# Designing a minibinder for a Hyphomonas host attachment family protein

The target, a host attachment family protein from Hyphomonas sp., or possibly one domain of it: MKLKTGTWVLVADGGRGIIFENEGTAAAPKLKIVRDYDEPHARNSDLGEDKPPRAFSPADGRRASLEGTDLHQVAEDRFINRIAHDLSEAAARNAFRELVVAASPNALGTFRKAARAELSDRVVIWLDKDLTKHPVAGITAAVIKALEDSTSG

The starting design, a 65-residue minibinder: HNNMTKPDYYVIIIDVFDEYLDPLDLNLEVTNEIFEELYQKIKGMSEEEARKYLLEYLKKKKAQQ

Predicted complex (target, then binder):
């Protein structure tokens, strides 16, 4: 497969997401940012600032929010679910025909669960790799290689 | 004699950086220019040789930090 003009690329982890569109050709791709997500709610300081844990927990009294890890997981899941919702809406508007998804393991799993059939049917590659910390040239190369490997395979 | 392409080498760079930046506590700005520079140094190497070069590069950056 090739990275066609107009293909969208999502790179994500639990606290960052970037959506690109290939505005170039398959032979000369040019990824341009469509949307950039940076979710501060994944940080403990946003969720537990100046408060003892559980002092302001819901009345149910459970220790489901006992540790900051549980609060991070909830925030990360909500973050990824929002991206999946936005992409489902964009798919319904036919903003793109094909989508490449590259994400950290947990974010990929959450995204796949949240994606409806109309979105997931557009995904040409699910890449289990967090590319959010790499520059566009690295992201572009990783996507090209993943598409080439699936076509050769 | 290897048939690795430029994307193959860029993916090797990604893999080494992902594996070692956090364990080394390395404050390296990862840019398009660094990727191209490293590619020019490692192209033509086997994957094993390229990974070894890149790890040494990261250790040197850590020592300068």
């Amino acid at each position: 497969m090739k990275l066609k003009t107009g293909t969208w690329v999502l790179v994500a982890d639990g606290g960052r997401g970037i959506i690109f569109e290939n505005e170039g050709t398959a032979a000369a791709p040019k990824l341009k940012i469509v949307r950039d997500y940076d979710e501060p709610h994944a940080r403990n300081s946003d969720l537990g600032e100046d408060k003892p844990p559980r002092a302001f927990s819901p009345a149910d009294g459970r220790r489901a929010s006992l540790e900051g890890t549980d609060l991070h997981q909830v925030a990360e899941d909500r973050f990824i679910n929002r991206i999946a919702h936005d992409l489902s809406e964009a798919a319904a508007r036919n903003a793109f025909r094909e989508l490449v998804v590259a994400a950290s393991p947990n974010a990929l799993g959450t995204f796949r669960k949240a994606a409806r059939a109309e979105l997931s049917d557009r995904v040409v590659i699910w890449l289990d790799k967090d590319l959010t910390k790499h520059p566009v040239a690295g992201i572009t190369a990783a996507v090209i290689k993943a598409l080439e490997d699936s076509t050769s395979g | 004699h290897n048939n690795m392409t430029k994307p193959d080498y860029y993916v090797i760079i990604i893999d080494v950086f992902d594996e070692y930046l956090d364990p080394l506590d390395l404050n390296l700005e990862v840019t398009n220019e660094i990727f191209e520079e490293l590619y020019q140094k490692i192209k033509g190497m086997s994957e094993e040789e390229a990974r070894k070069y890149l790890l040494e590069y990261l250790k040197k950056k850590k020592a300068q930090q």

The site on the target comprised a helix running through Val136 to Lys145 and the preceding loop, which carried Lys129, Lys133, His134 and Pro135. The binder met it with helix 1, a connecting loop and the start of helix 2. Below, residues numbered above 65 always belong to the target, and lower numbers to the binder unless marked otherwise.

All structures and binding changes came from computer prediction, with nothing measured in the lab. Each trial applied mutations to the template, meaning the best design up to that point, and was compared with it.

## Helix 1 and the target's lysines

Trial 1 introduced P7Y and K60E. Owing to these mutations, the complex was predicted to strengthen. The binder's Pro7, in helix 1, had rested against the target's Ala141 and Ile144. Tyr7 kept those contacts and also reached Lys145, whose long aliphatic stem can lie against an aromatic ring. Position 60, in helix 3, made no lasting contact as either lysine or glutamate. The tyrosine was thus the likelier contributor, though it was not tested alone. Both mutations entered the template.

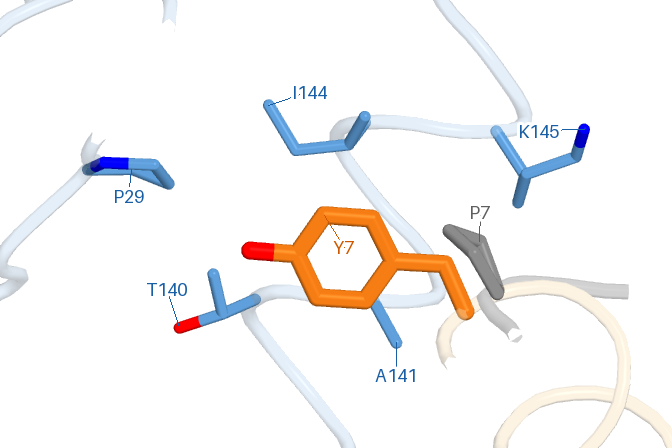
P7Y beside the target's Ala141, Ile144 and Lys145, with the old side chain in gray, the new one in orange and target residues in blue. Only one of the repeated predictions is pictured each time, with dashes for its possible hydrogen bonds; the text follows the consensus of the predictions, so the two can differ.

In trial 2, after D8M and D18N, the predicted affinity was far lower. Both aspartates of helix 1 had formed salt bridges, Asp8 with Lys145 and Asp18 with Lys129 and Lys133. Met8 still touched Lys145, and Asn18 kept the hydrogen bond to His134 while adding one to the Asp130 backbone, but neither carried a charge. Tyr7 also lost touch with Lys145. New contacts elsewhere, including a salt bridge from Asp22 to Lys133, apparently could not compensate. The template stayed unchanged.

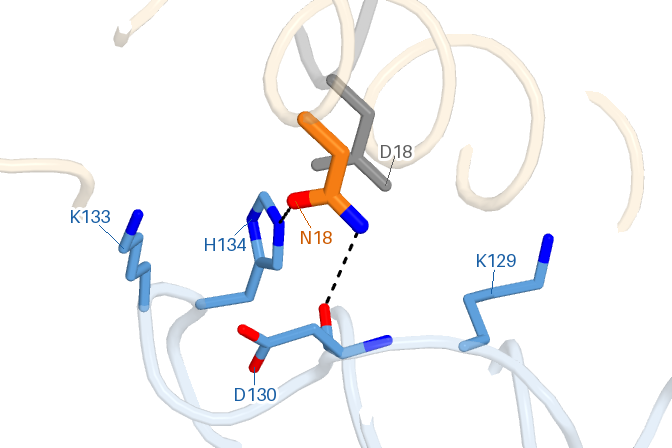
D18N with the target's Lys129, Asp130, Lys133 and His134.

## The nonpolar patch and the binder's loop

In trial 3, the Y10W and F35S variant was predicted to perform far worse against the target than the template. Tyr10 in helix 1 had covered Ala137 and Ala141, while Phe35 in helix 2 had lain over Pro135 and Gly138. Such small target residues leave a shallow surface that suits flat rings. Serine would leave it uncovered, and tryptophan might crowd it. The variant could not be placed reliably on the target, so these explanations were inferences from the old contacts.

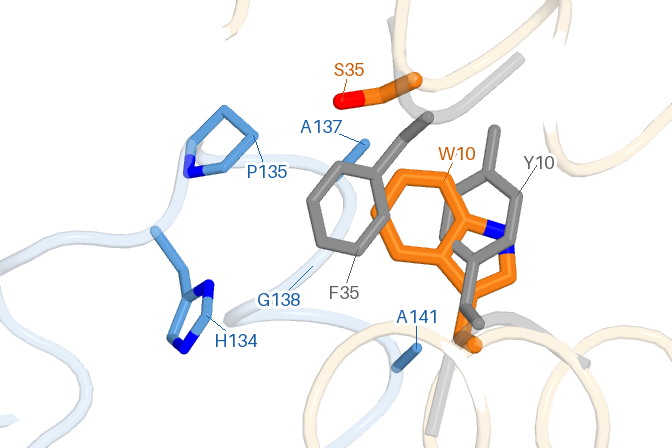
Y10W and F35S laid onto the earlier design's pose, near the target's Pro135, Ala137, Gly138 and Ala141.

Trial 4 paired L21I with N32D, which together were expected to leave binding about as it was. Asn32, at the start of helix 2, had touched Ala137 and hydrogen-bonded to the backbone of Val136 and Ala137. Asp32 did the same and also touched Pro135. Backbone NH groups are exposed at the start of a helix, and either side chain can offer them an oxygen. Position 21 stayed out of steady contact. Neither mutation was carried forward.

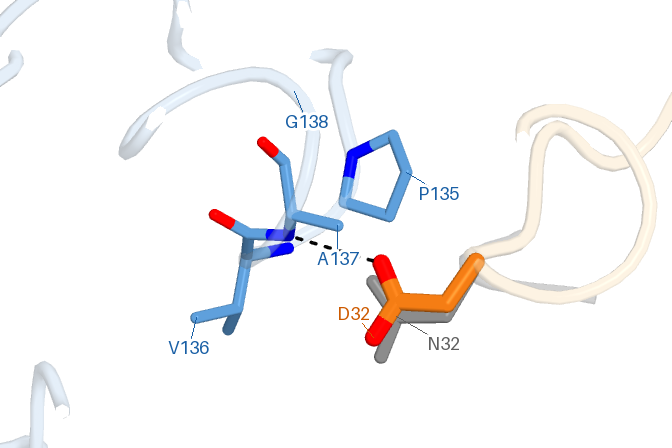
N32D beside the target's Pro135, Val136, Ala137 and Gly138.

For the Y7S and F35I variant of trial 5, the computed affinity declined sharply, and no dependable binding mode emerged. Serine was probably too short to span Ala141, Ile144 and Lys145 as Tyr7 had. Isoleucine kept position 35 nonpolar, but its branched shape may have fitted Pro135 and Gly138 less well than a ring.

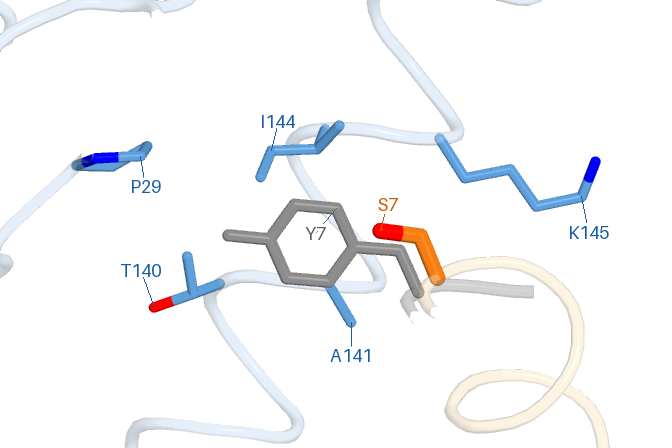
Y7S with the target's Ala141, Ile144 and Lys145.

As for V30F and T31W in trial 6, the binder ended up binding much worse in the model. In the binder's loop, Val30 had leaned on Pro135, which Thr31 only grazed. Trp31 now lay against His134 and Pro135, but Phe30 made no steady contact. Although Phe35 gained contact with Ala137, Asn32 lost both its packing and its backbone hydrogen bond there. The bulky pair seemed to have displaced the neighbouring asparagine, a reminder that a new contact can cost an existing one.

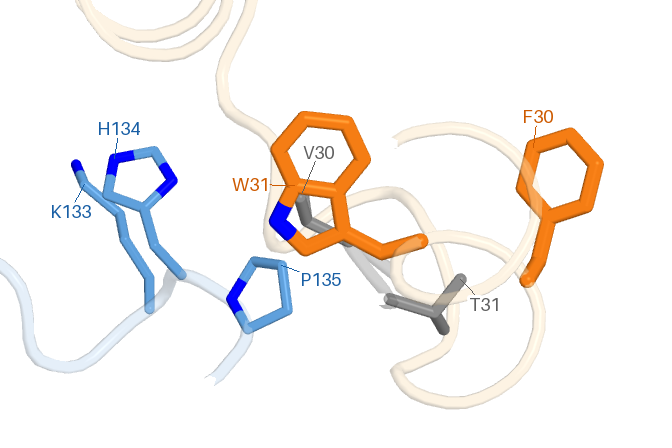
V30F and T31W near the target's Lys133, His134 and Pro135.

Trial 7 brought Y7E and V30Q. Owing to this pair, the modelled complex weakened greatly, and its arrangement became uncertain. Both mutations put polar groups at nonpolar contacts, position 7 over Ala141 and Ile144 and position 30 against Pro135. Glutamate might in principle have paired with Lys145, but the result gave no sign of a benefit.

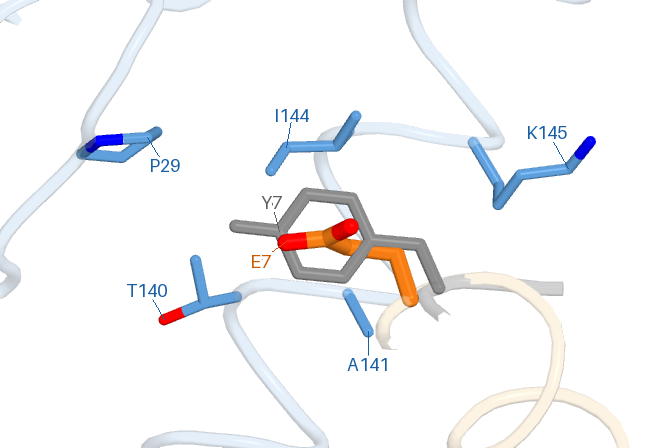
Y7E facing the target's Ala141, Ile144 and Lys145.

In trial 8, after I14Y and T31L, the affinity was predicted to be much lower, with no trustworthy placement of the binder. Ile14, in the middle of helix 1, had fitted against His134 and Gly138. A glycine lets a partner approach closely, so the longer tyrosine may have lacked room. Thr31 had only brushed Pro135, and the leucine's share of the loss could not be separated.

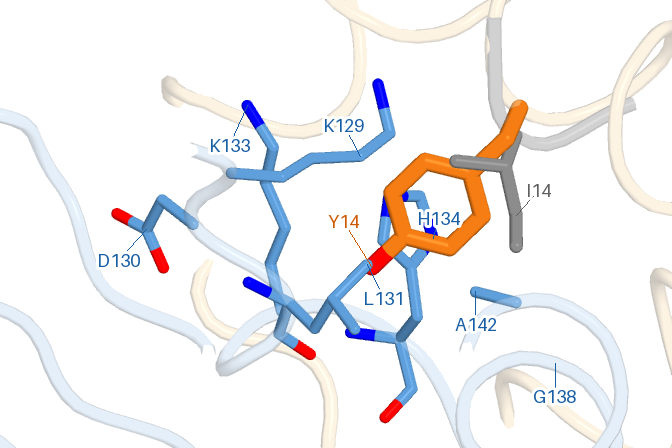
I14Y laid onto the earlier design's pose, among the target's Leu131, His134 and Gly138.

Trial 9 tested Y10I with I14H, and this variant was computed to perform far below the template. Its position on the target was unresolved. Isoleucine removed the broad ring that had covered Ala137 and Ala141, while histidine put a polar ring where Ile14 had met His134 and Gly138. Either could have spoiled the close fit between the two proteins.

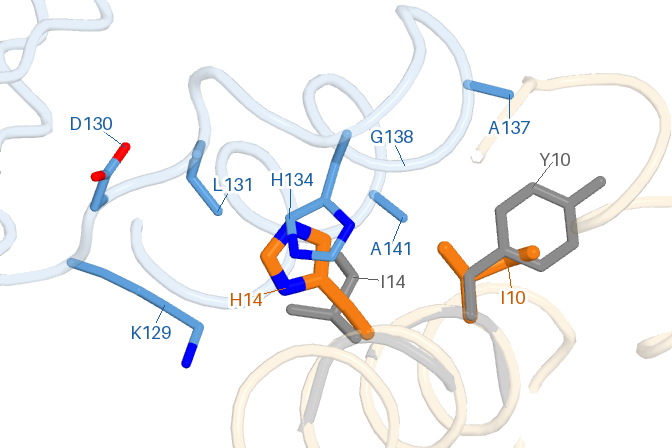
Y10I and I14H laid onto the earlier design's pose, near the target's His134, Ala137, Gly138 and Ala141.

In trial 10, I14E and V30A were expected to weaken binding severely, and again no reliable complex was obtained. Glutamate would bring a charge close to Gly138, where shedding water is costly, and alanine would shorten the loop's reach toward Pro135. The substitutions at position 14 together suggested a need for a compact nonpolar side chain, although each came with a second mutation.

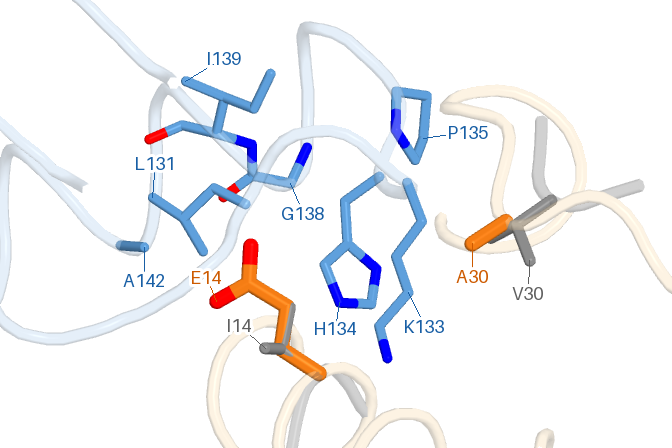
I14E and V30A laid onto the earlier design's pose, near the target's His134, Pro135 and Gly138.

## Charged contacts and the periphery

For the D8L and D18A variant of trial 11, the predicted affinity fell steeply, leaving no credible docked structure. As in trial 2, the charges facing Lys145, Lys129 and Lys133 were removed, and alanine could not hydrogen-bond to His134 either. The agreement between different replacements suggested that at least one of these aspartates mattered for its charge.

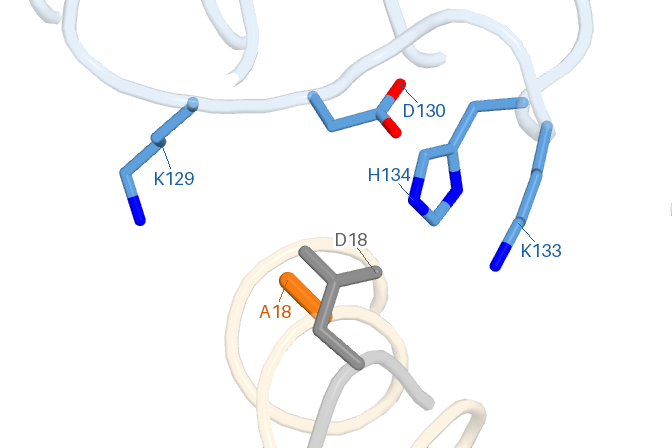
D18A with the target's Lys129, Asp130, Lys133 and His134.

As for P23K and I42M in trial 12, the binder ended up with better predicted binding. Neither position 23 in helix 1 nor position 42 in helix 2 touched the target steadily, before or after, so the contacts did not explain the gain. Replacing a helical proline or repacking a side chain might have steadied the binder's own fold, but that remained conjecture. Both mutations joined P7Y and K60E in the template.

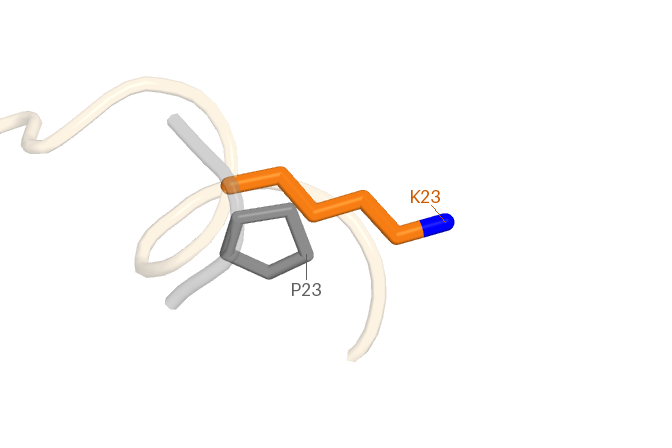
P23K, with no target residue close enough to be drawn.

## Around Pro135 and along the target helix

Trial 13 combined Y7P with N32D. Owing to these mutations, the complex was predicted to weaken greatly, and it had no well-defined geometry. Proline restored the starting residue, which had not reached Lys145. Asp32 had preserved the hydrogen bonds to Val136 and Ala137 in trial 4, so suspicion fell on the loss of tyrosine. That earlier trial had used a different template, however, and the aspartate could not be cleared.

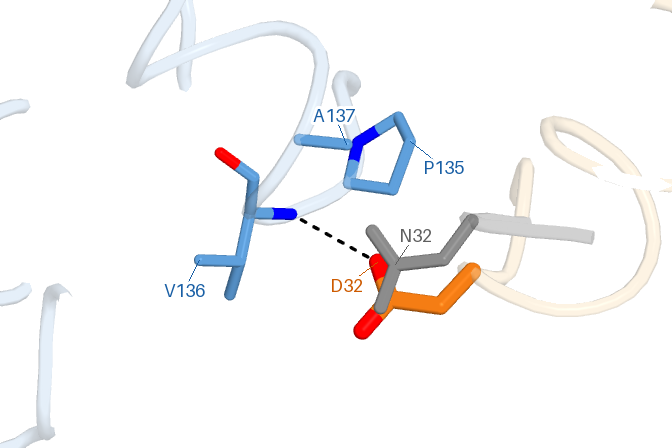
N32D next to the target's Pro135, Val136 and Ala137.

In trial 14, after V30Q and N32D, the computed affinity was far lower, and the binder's placement was doubtful. Both positions had touched Pro135. Exchanging valine for a longer, polar glutamine probably disturbed that nonpolar contact, and a new charge at position 32 may have added to the cost.

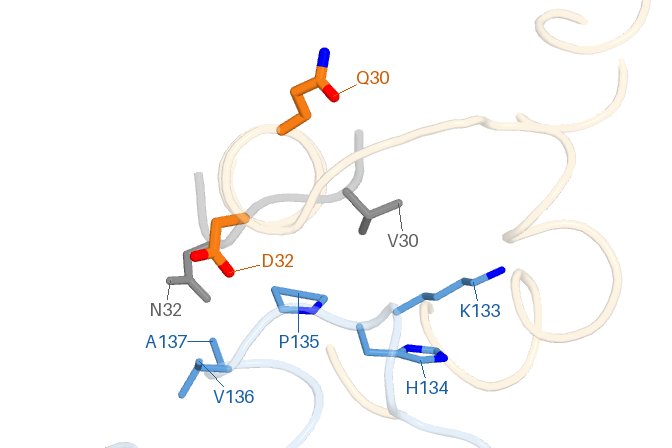
V30Q and N32D near the target's Pro135, Val136 and Ala137.

The Y7P and V30Q variant of trial 15 was predicted to perform much worse against the target than the template. It yielded no dependable structure of the complex. The pair altered opposite ends of the nonpolar patch, Tyr7's contact with Ala141, Ile144 and Lys145 and Val30's with Pro135, so either end could have been responsible.

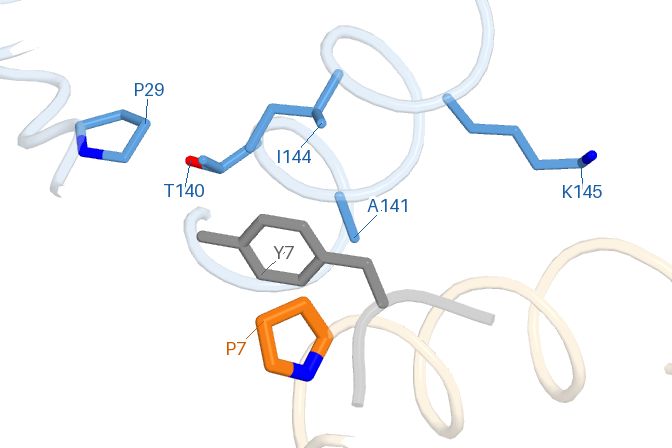
Y7P with the target's Ala141, Ile144 and Lys145.

In trial 16, D15P and F35R were expected to weaken binding greatly, and no clear binding mode remained. Asp15 had formed a salt bridge with Lys129. Proline removed that charge and, lacking a backbone NH, could have distorted helix 1. Arginine meanwhile replaced the ring over Pro135 and Gly138 with a positive charge, an unlikely match for a nonpolar patch flanked by lysines.

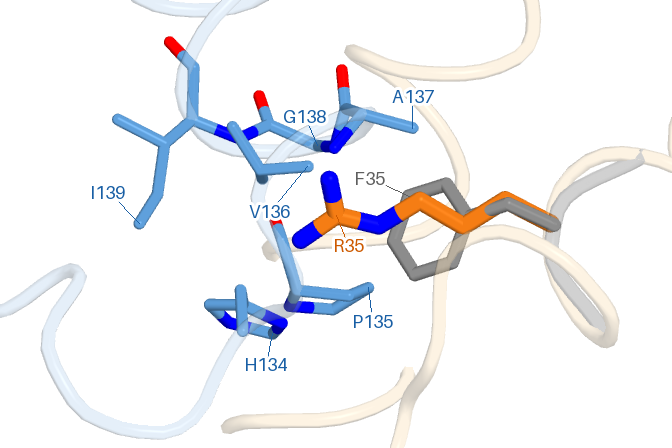
F35R laid onto the earlier design's pose, near the target's His134, Pro135 and Gly138.

For the L26V and V30Q variant of trial 17, the modelled affinity declined sharply. Here the complex could be interpreted, and Gln30 no longer held Val30's contact with Pro135. Position 26, also in the binder's loop, made no steady target contact with either side chain. This pointed toward the glutamine, although valine at 26 could have changed the loop's shape.

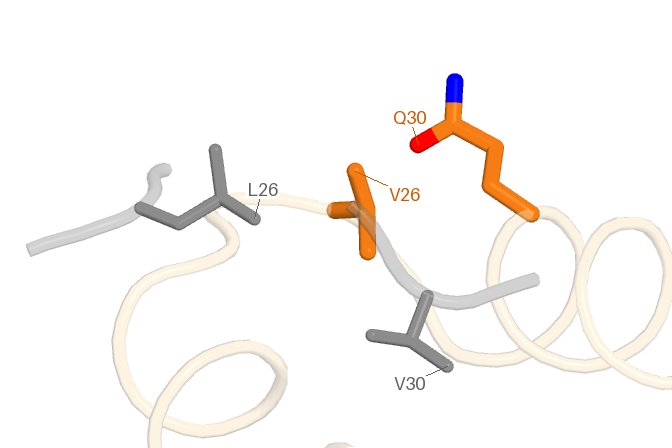
V30Q and L26V, with the old binder laid onto the new pose and no target residue close enough to be drawn.

As for V30Q and I34M in trial 18, the binder ended up binding far worse in the prediction, with no reliable placement. Ile34 in helix 2 had made no lasting target contact, whereas Val30 had met Pro135. Every variant containing Gln30 had fared badly, whatever its partner mutation, which supported a role for the valine without isolating it.

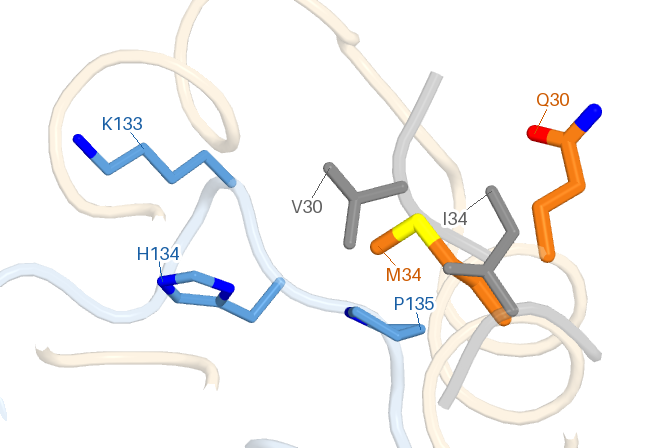
V30Q and I34M laid onto the earlier design's pose, near the target's Lys133, His134 and Pro135.

## The whole interface

The best design overall was the template from trial 12, carrying P7Y, P23K, I42M and K60E: HNNMTKYDYYVIIIDVFDEYLDKLDLNLEVTNEIFEELYQKMKGMSEEEARKYLLEYLKEKKAQQ

It was predicted to bind better than the starting design, and its interface was modelled with confidence. Of its mutated residues, only Tyr7 steadily touched the target.

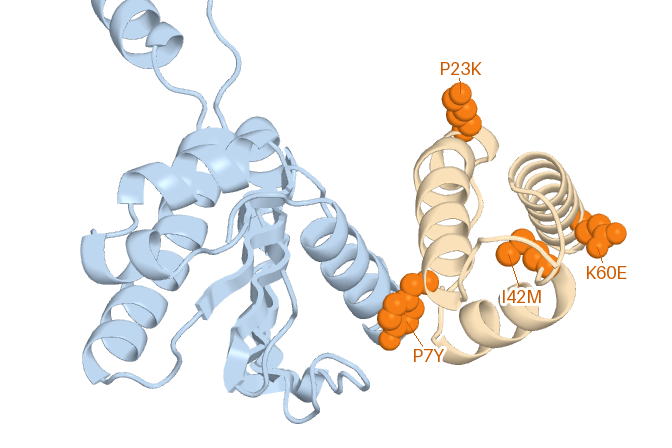
The final complex, with the target in pale blue, the binder in pale orange and side chains differing from the start as orange spheres.

Because mutations always came in pairs, the preferences at single positions remained inferences. The predictions favored a close nonpolar cover for the target's helix and Pro135. That meant aromatic rings at binder positions 7, 10 and 35, with Tyr7 over Ala141, Ile144 and Lys145, Tyr10 over Ala137 and Ala141, and Phe35 over Pro135 and Gly138. It also meant compact, branched side chains, with Ile14 against Leu131, His134 and Gly138 and Val30 against Pro135. Val11, never varied, rested against Lys145.

Around this patch, the predictions favored acidic residues facing the target's lysines: Asp8 for Lys145, Asp15 for Lys129, and Asp18 for Lys129 and Lys133, with a hydrogen bond to His134. Position 32 suited a short hydrogen-bond acceptor for the backbone of Val136 and Ala137, with asparagine the safer choice. The changes to avoid, by these predictions, were neutralizing the aspartates, replacing the rings with small or charged residues, adding bulk or polarity at positions 14 and 30, and crowding the loop beside Asn32.